# A minibinder on a gamma-butyrobetaine hydroxylase-like domain

The starting design is a 94-residue minibinder that lays a loop and two helices against a largely β-stranded surface. Its target is a gamma-butyrobetaine hydroxylase-like N-terminal domain-containing protein from unclassified Gemmatimonadota.

Target sequence: MATKPVPLEVTRANQCDVRIRWSDGHDAVYPAPYLRERCPCAICQKADSPEHAGVQLLAIAAVGQYAIQLAWSDGHAAGVYSYDYLRGICPCSQCATES

Starting design: SGPPGLFNAENIMGLADGMKDEEPEDKVEFTPEGSFKQSMRVYFIILKRKGKDVDKALDFVKKKLKEVAKIKSEEEQIEALERIRKELMDYVNN

Backbone model:
Amino acid sequence: MATKPVPLEVTRANQCDVRIRWSDGHDAVYPAPYLRERCPCAICQKADSPEHAGVQLLAIAAVGQYAIQLAWSDGHAAGVYSYDYLRGICPCSQCATES
Amino acid sequence: SGPPGLFNAENIMGLADGMKDEEPEDKVEFTPEGSFKQSMRVYFIILKRKGKDVDKALDFVKKKLKEVAKIKSEEEQIEALERIRKELMDYVNN
Repeated sequence: MATKPVPLEVTRANQCDVRIRWSDGHDAVYPAPYLRERCPCAICQKADSPEHAGVQLLAIAAVGQYAIQLAWSDGHAAGVYSYDYLRGICPCSQCATES
Repeated sequence: SGPPGLFNAENIMGLADGMKDEEPEDKVEFTPEGSFKQSMRVYFIILKRKGKDVDKALDFVKKKLKEVAKIKSEEEQIEALERIRKELMDYVNN
């Protein structure tokens, strides 16, 4: 397997979105609703989470060397987003054109 | 600037400082110390929004950090910090 990109910088952009600058030069902005609806936790995977348009990202923290955890304005904080997962759902135009 | 490979007691207890701050930092810290501090802010923000007792949670964290400060191995300190983070995550999410 090829060397996986890792985040060099992760920030909360516009006090709401997640911006990730990847080691391979990609620079992606993940909208808050986009991440919230794709929360990988068991609760969210078992249920549709259709009402997230107004959700805000309140805080971010790294988990180990492999993931970030997000705190949402709706009180949800169970989601741990691995860097592999985040790369796989990268919304940037470069990743979209690779499909 | 602590000893190489170990968090000293002052640095460990300082990890609880600012957990109740209203404004989270925008940039993610990847160091074990920085990520722990940011994780505590994540959980305290959610606890406040759920109306849970943040002071009790802070006391719990401070008590656990006193135990971490006695650990002599950096690797074991990091593992102990992760256990604290997981315990709070479970409490936050019920």

In the binder's loop, Asp26 and Val28 form backbone hydrogen bonds with target Arg12 and Val10. Helix 2 crosses an alanine-rich patch that includes target Ala59, Ala61 and Ala71, while helix 4 reaches target Val63 and Ala78.

All structures and effects on binding are computed, not measured. Each step alters the working design, the best found so far.

## The helical face

The first step is K50R/M89K. Binder Lys50, in helix 2, grazes target Gly75, and Met89, in helix 4, brushes target Gln69, Ala78 and Val80. Predicted binding afterward is about the same, and the pair is not kept. Arg50 hydrogen-bonds to the Gly75 backbone, to no evident advantage, while Lys89 stays as loosely engaged as the methionine.

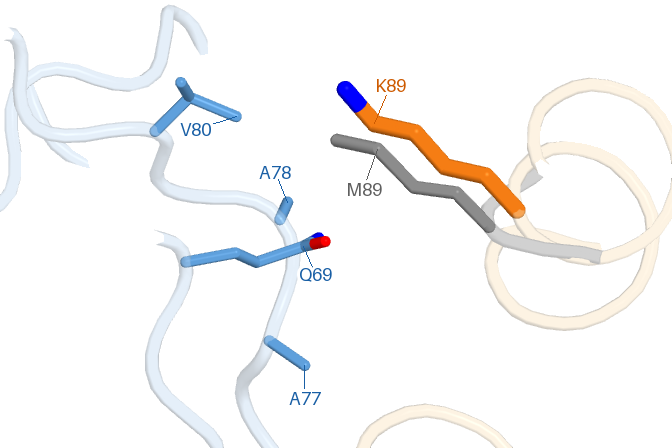
M89K near target Gln69, Ala77, Ala78 and Val80, with the old side chain gray, the new one orange and target residues blue. Dashes in these pictures mark polar contacts in a single prediction; the discussion ignores those that don't recur across predictions.

Q38V replaces a helix 2 glutamine that rests on target Ala61. For binding, it is predicted to be severely detrimental, so Gln38 stays. The variant cannot be placed reliably on the target, leaving no contacts to inspect. Short, β-branched valine may lack the necessary reach or suit the helix poorly.

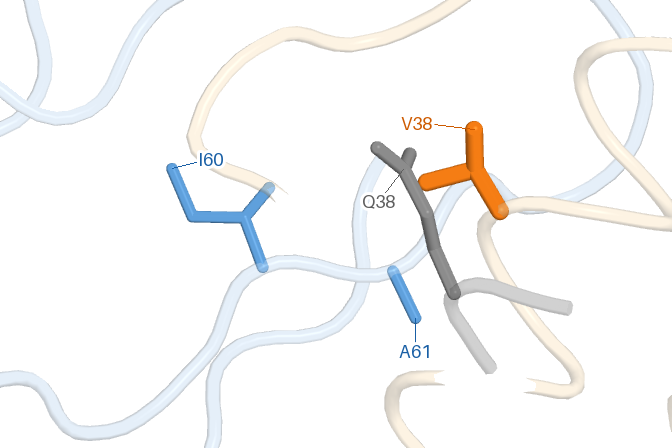
Q38V beside target Ile60 and Ala61.

I71L changes a binder loop residue that has no lasting contact with the target. According to the prediction, the variant binds much like the working design, which stands. Leucine is equally uninvolved, as expected away from the interface.

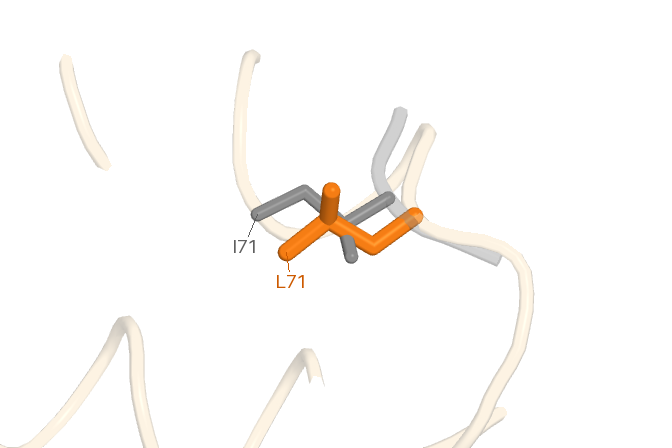
I71L, with no target residue near enough to draw.

V42L lengthens a helix 2 side chain lying against target Ala59, Ile60 and Ala71. Computationally, this binder compares favorably, and it becomes the working design. Leu42 keeps those partners and adds target Gln69 and Leu70, although binder Pro24 leaves Ala59. The small alanines probably leave room that leucine fills better than valine.

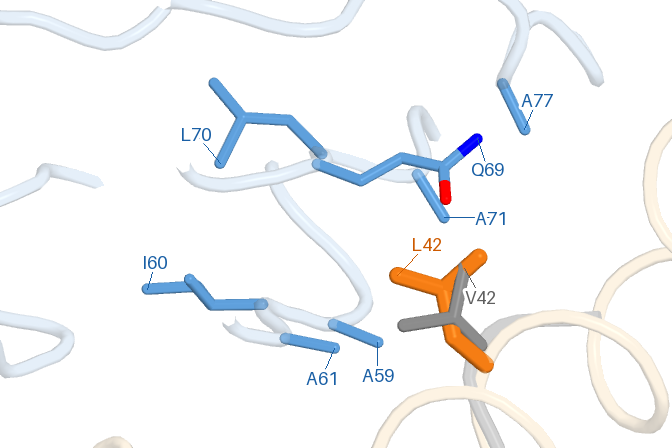
V42L among target Ala59, Ile60, Gln69, Leu70 and Ala71.

N93L exchanges the helix 4 asparagine that meets target Ala78. Modelled binding after the substitution is essentially unchanged, and it is set aside. Leucine covers target Ala77 as well, but the wider nonpolar contact brings no clear gain.

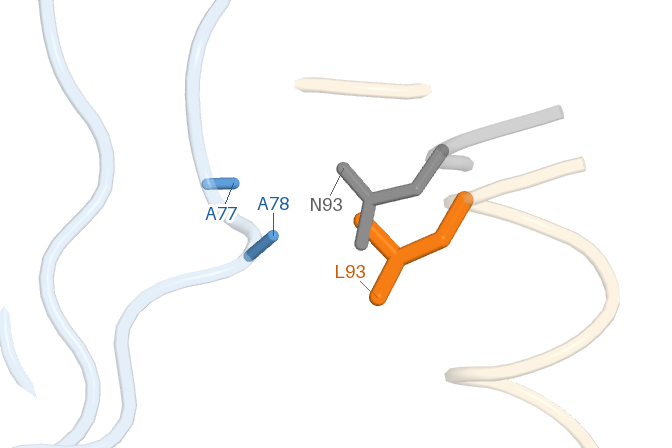
N93L next to target Ala77 and Ala78.

## The strand-pairing loop and helix 2

V28A/I45R alters a loop valine nestled among target Val10, Ile60 and Ala62, and a helix 2 isoleucine that began against target Leu58. As far as predicted binding goes, the pair is neutral and is not adopted. Ala28 holds only Val10, backbone bond included, while Arg45 skims target Leu58 and Ala59. Binder Leu42 loses some packing, but Phe30 gains target Leu8, Glu9 and Tyr83, which may compensate.

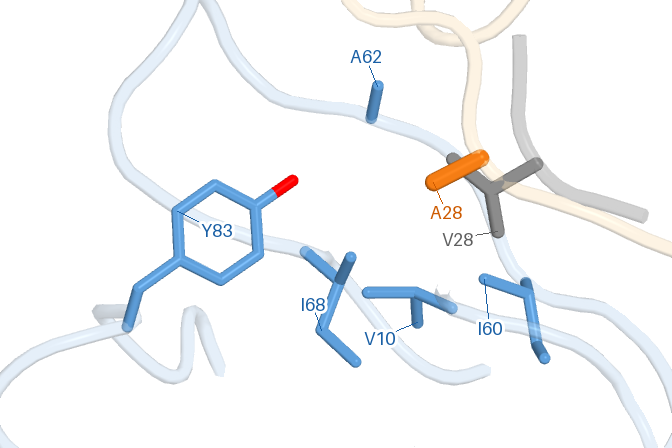
V28A amid target Val10, Ile60, Ala62, Ile68 and Tyr83.

S35A removes the hydroxyl from a helix 2 serine touching target Ala62. The prediction has this variant binding about as well as the working design, so serine remains. Alanine only grazes target Ala61 and Ala62, suggesting that the original contact contributes little.

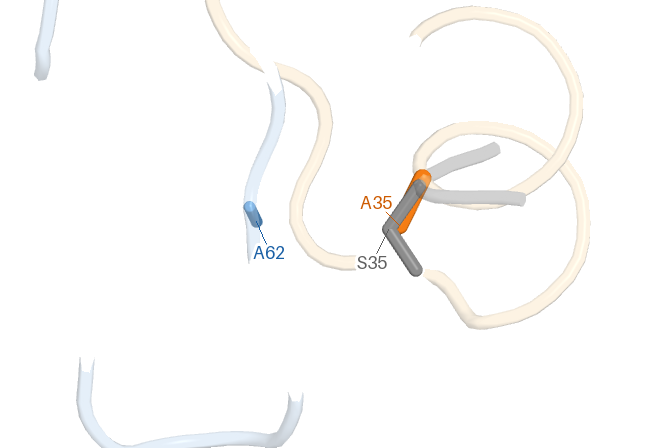
S35A beside target Ala62.

D26Y replaces the aspartate that holds target Arg12 by both a backbone hydrogen bond and a salt bridge. In the computation, it binds comparably and is not retained. Tyrosine preserves only the backbone bond. A new salt bridge between binder Lys27 and target Glu9 may offset the lost one.

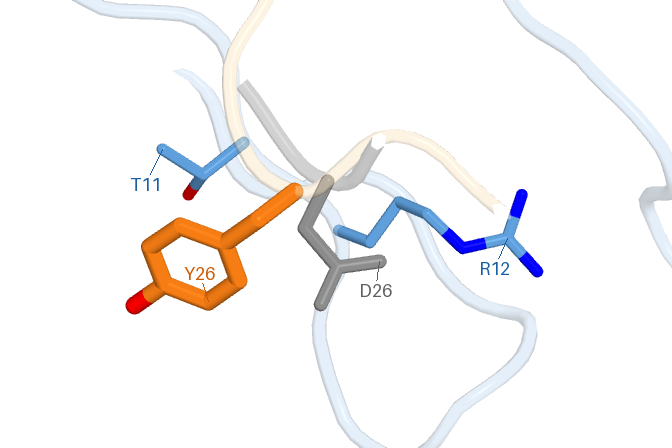
D26Y alongside target Thr11 and Arg12.

P24D changes a loop proline that now just reaches target Arg12. Binding is expected to stay the same, and proline is kept. Asp24 lies against Arg12 and forms a salt bridge, perhaps gaining no more than it costs to strip water from the charges.

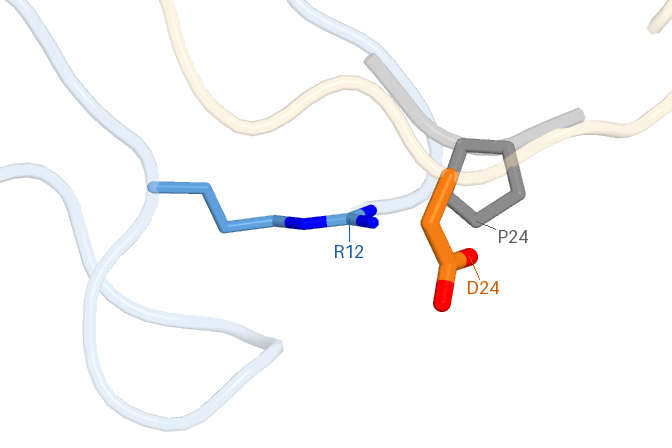
P24D near target Arg12.

F30N swaps out a loop phenylalanine that leans on target Val10 and hydrogen-bonds through its backbone to target Gln65. The computed effect on binding is neutral, leaving the working design as it is. Asn30 has only glancing contact with target Ala62, Gln65 and Tyr83, so the contacts do not explain the tolerance.

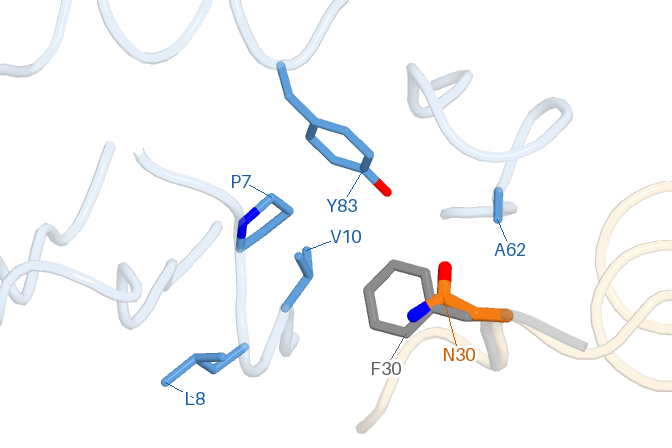
F30N with target Pro7, Leu8, Val10, Ala62 and Tyr83.

M40G removes a helix 2 side chain with no persistent target contact. According to the prediction, the variant binds better than the working design, and Gly40 is carried forward with Leu42. Glycine makes no lasting contact either, though binder Pro24 returns to target Ala59. Since glycine usually destabilizes helices, the cause is unclear; a small shift in the binder's own packing is possible.

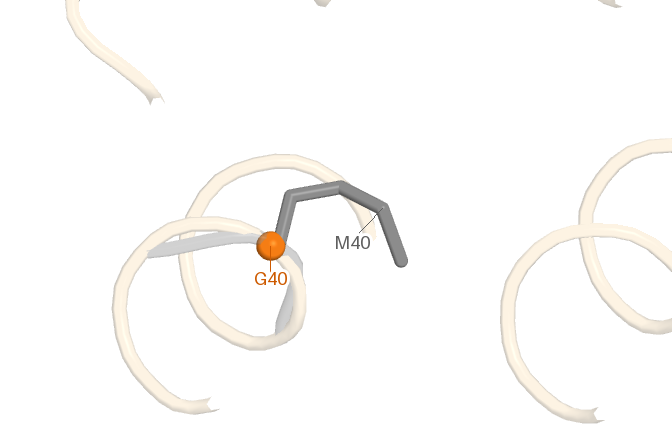
M40G, with no target residue within drawing range.

## The loop and helix 4

V28I/N93L enlarges the valine among target Val10, Ile60 and Ala62 and replaces the asparagine on target Ala78. Computationally, the pair binds unfavorably compared with the working design and is dropped. Ile28 adds target Ala61 and Ile68, and Leu93 adds target Ala77, but binder Phe30 comes off Val10. The extra bulk may crowd the loop.

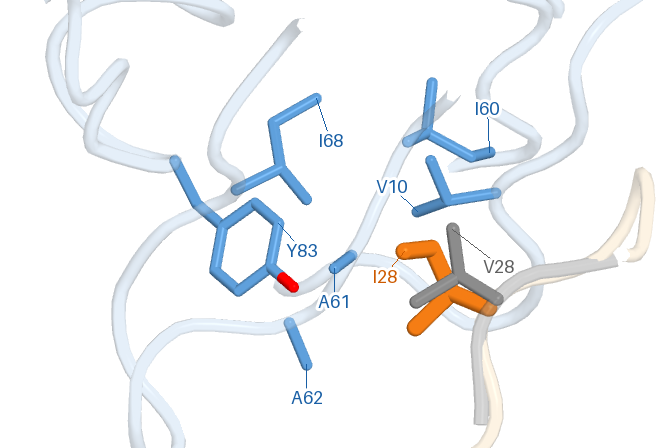
V28I among target Val10, Ile60, Ala61, Ala62 and Ile68.

The next step applies N93L alone, again changing the residue on target Ala78. Predicted binding is about the same, and the substitution is not kept. Leu93 touches just Ala78, while binder Phe30 and Ile46 lose their respective links to target Gln65 and Gly75. This result points to Ile28, alone or in combination, as the preceding step's liability.

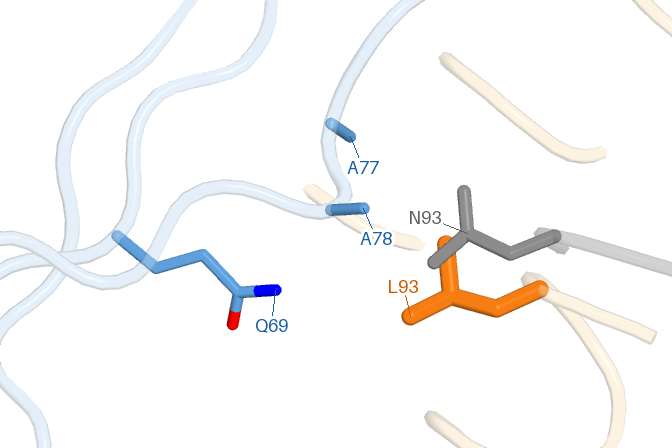
N93L near target Gln69, Ala77 and Ala78.

E25A/D26M removes two acidic loop residues: Glu25, which has no regular target partner, and Asp26, salt-bridged to target Arg12. For predicted binding the pair is detrimental, and it is discarded. Ala25 brushes target Arg12 and Ile60; Met26 keeps the backbone bond and packing but cannot pair charges. Reduced attraction to the arginine is a plausible cause, though D26Y suggests that the bridge alone is dispensable.

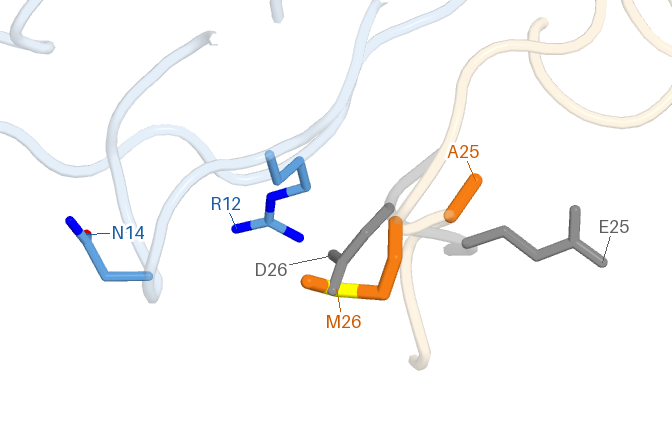
E25A/D26M beside target Arg12 and Asn14.

E25V/M89I changes the same glutamate together with Met89, now resting on target Gln69 and Ala78. The prediction is that this variant binds worse, so neither substitution survives. Val25 skims target Arg12 and Ile60, Ile89 disengages, and binder Asp26 loses its salt bridge. Either site could be responsible, although both variants lacking Glu25 fare poorly.

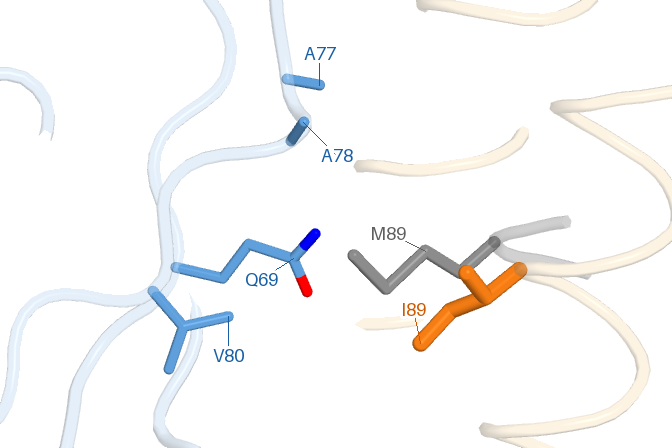
M89I with target Gln69, Ala77, Ala78 and Val80.

R85L shortens the helix 4 residue that lies on target Val63. In the model, it binds less favorably than the working design, and arginine stays. Leu85 makes no sustained target contact, and target Ala62 trades binder Ser35 for Phe30. Arginine's length probably lets it reach a nonpolar partner that leucine cannot.

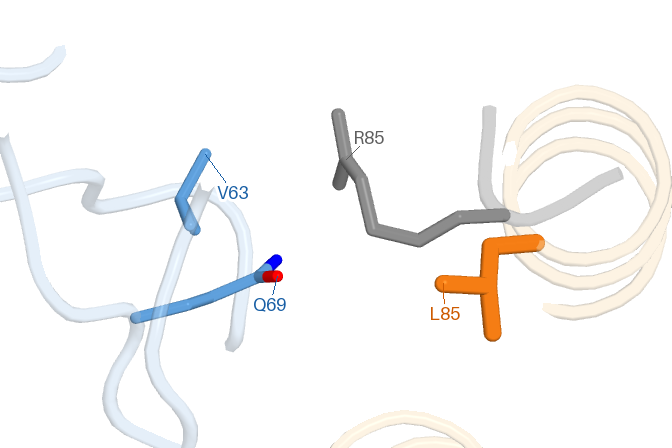
R85L near target Val63 and Gln69.

## Helix contacts around the alanine patch

I45Y puts an aromatic ring where isoleucine lightly touches target Leu58 and Ala59. Computed binding afterward is about the same, and the working design stands. Tyr45 only grazes target Leu58 and Ala71. The binder's loop gains packing while helix 2 loses some, changes that may cancel.

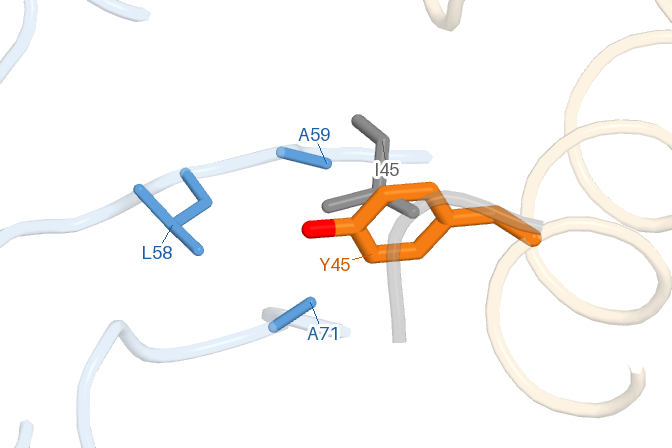
I45Y beside target Leu58, Ala59 and Ala71.

I45Y/N93L replaces both that loosely engaged isoleucine and the asparagine on target Ala78. As far as binding goes, the pair is predicted to be beneficial, and both enter the working design. Tyr45 settles on target Ala59, and Leu93 spans target Ala77 and Ala78. Binder Val28 gains target Ile68 and Phe30 gains target Leu8 and Tyr83, while some other contacts lapse. Neither substitution helps alone, so together they may seat the binder slightly differently.

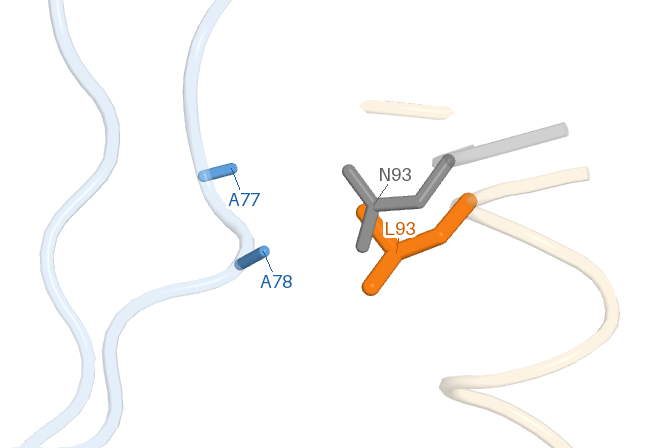
N93L against target Ala77 and Ala78.

S35A now removes a hydroxyl that hydrogen-bonds to the backbone of target Gly64. According to the prediction, the variant binds about as well, and serine is retained. Alanine rests against Gly64 instead, apparently an even exchange.

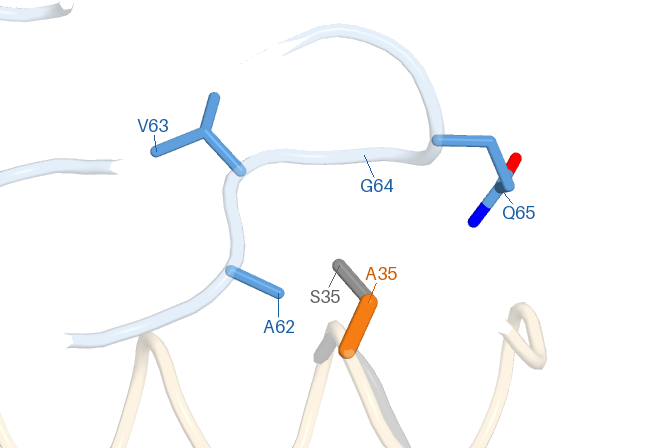
S35A with target Ala62, Val63, Gly64 and Gln65.

## The whole interface

The best design carries M40G/V42L/I45Y/N93L. It is predicted to bind far better than the start, and its interface is modelled with confidence.

Final design: SGPPGLFNAENIMGLADGMKDEEPEDKVEFTPEGSFKQSGRLYFYILKRKGKDVDKALDFVKKKLKEVAKIKSEEEQIEALERIRKELMDYVLN

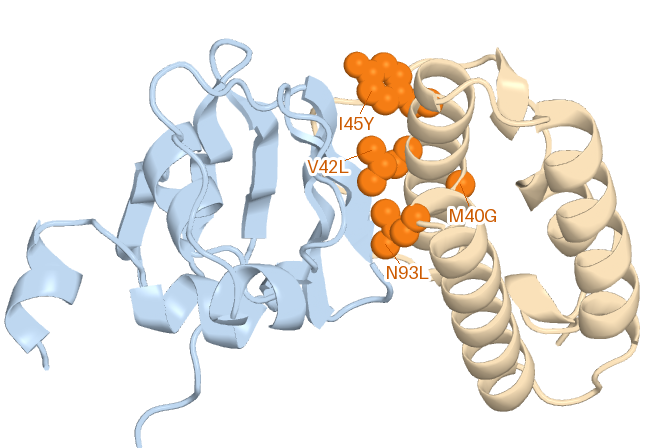
The final complex, with the target pale blue, the binder pale orange and side chains that differ from the start as orange spheres.

The predictions favor a binder that covers this target's small nonpolar residues with side chains long enough to reach them. On helix 2, that means leucine at 42 and glutamine at 38, both meeting target Ala61. On helix 4, it means arginine at 85, reaching target Val63. Tyrosine at 45 and leucine at 93 are favored as a pair, and glycine at 40 helps without a direct contact.

The favored loop pairs its backbone with target Val10 and Arg12, with valine at 28 and acidic residues at 25 and 26. Binder positions 24, 26, 30 and 35 tolerate the single substitutions tried, and an added salt bridge or broader contact does not by itself improve predicted binding.

The predictions argue most strongly against valine at binder position 38, and also against leucine at 85. With less certainty, because the evidence comes from paired substitutions, they discourage isoleucine at 28 or 89 and the removal of the loop's negative charge at 25.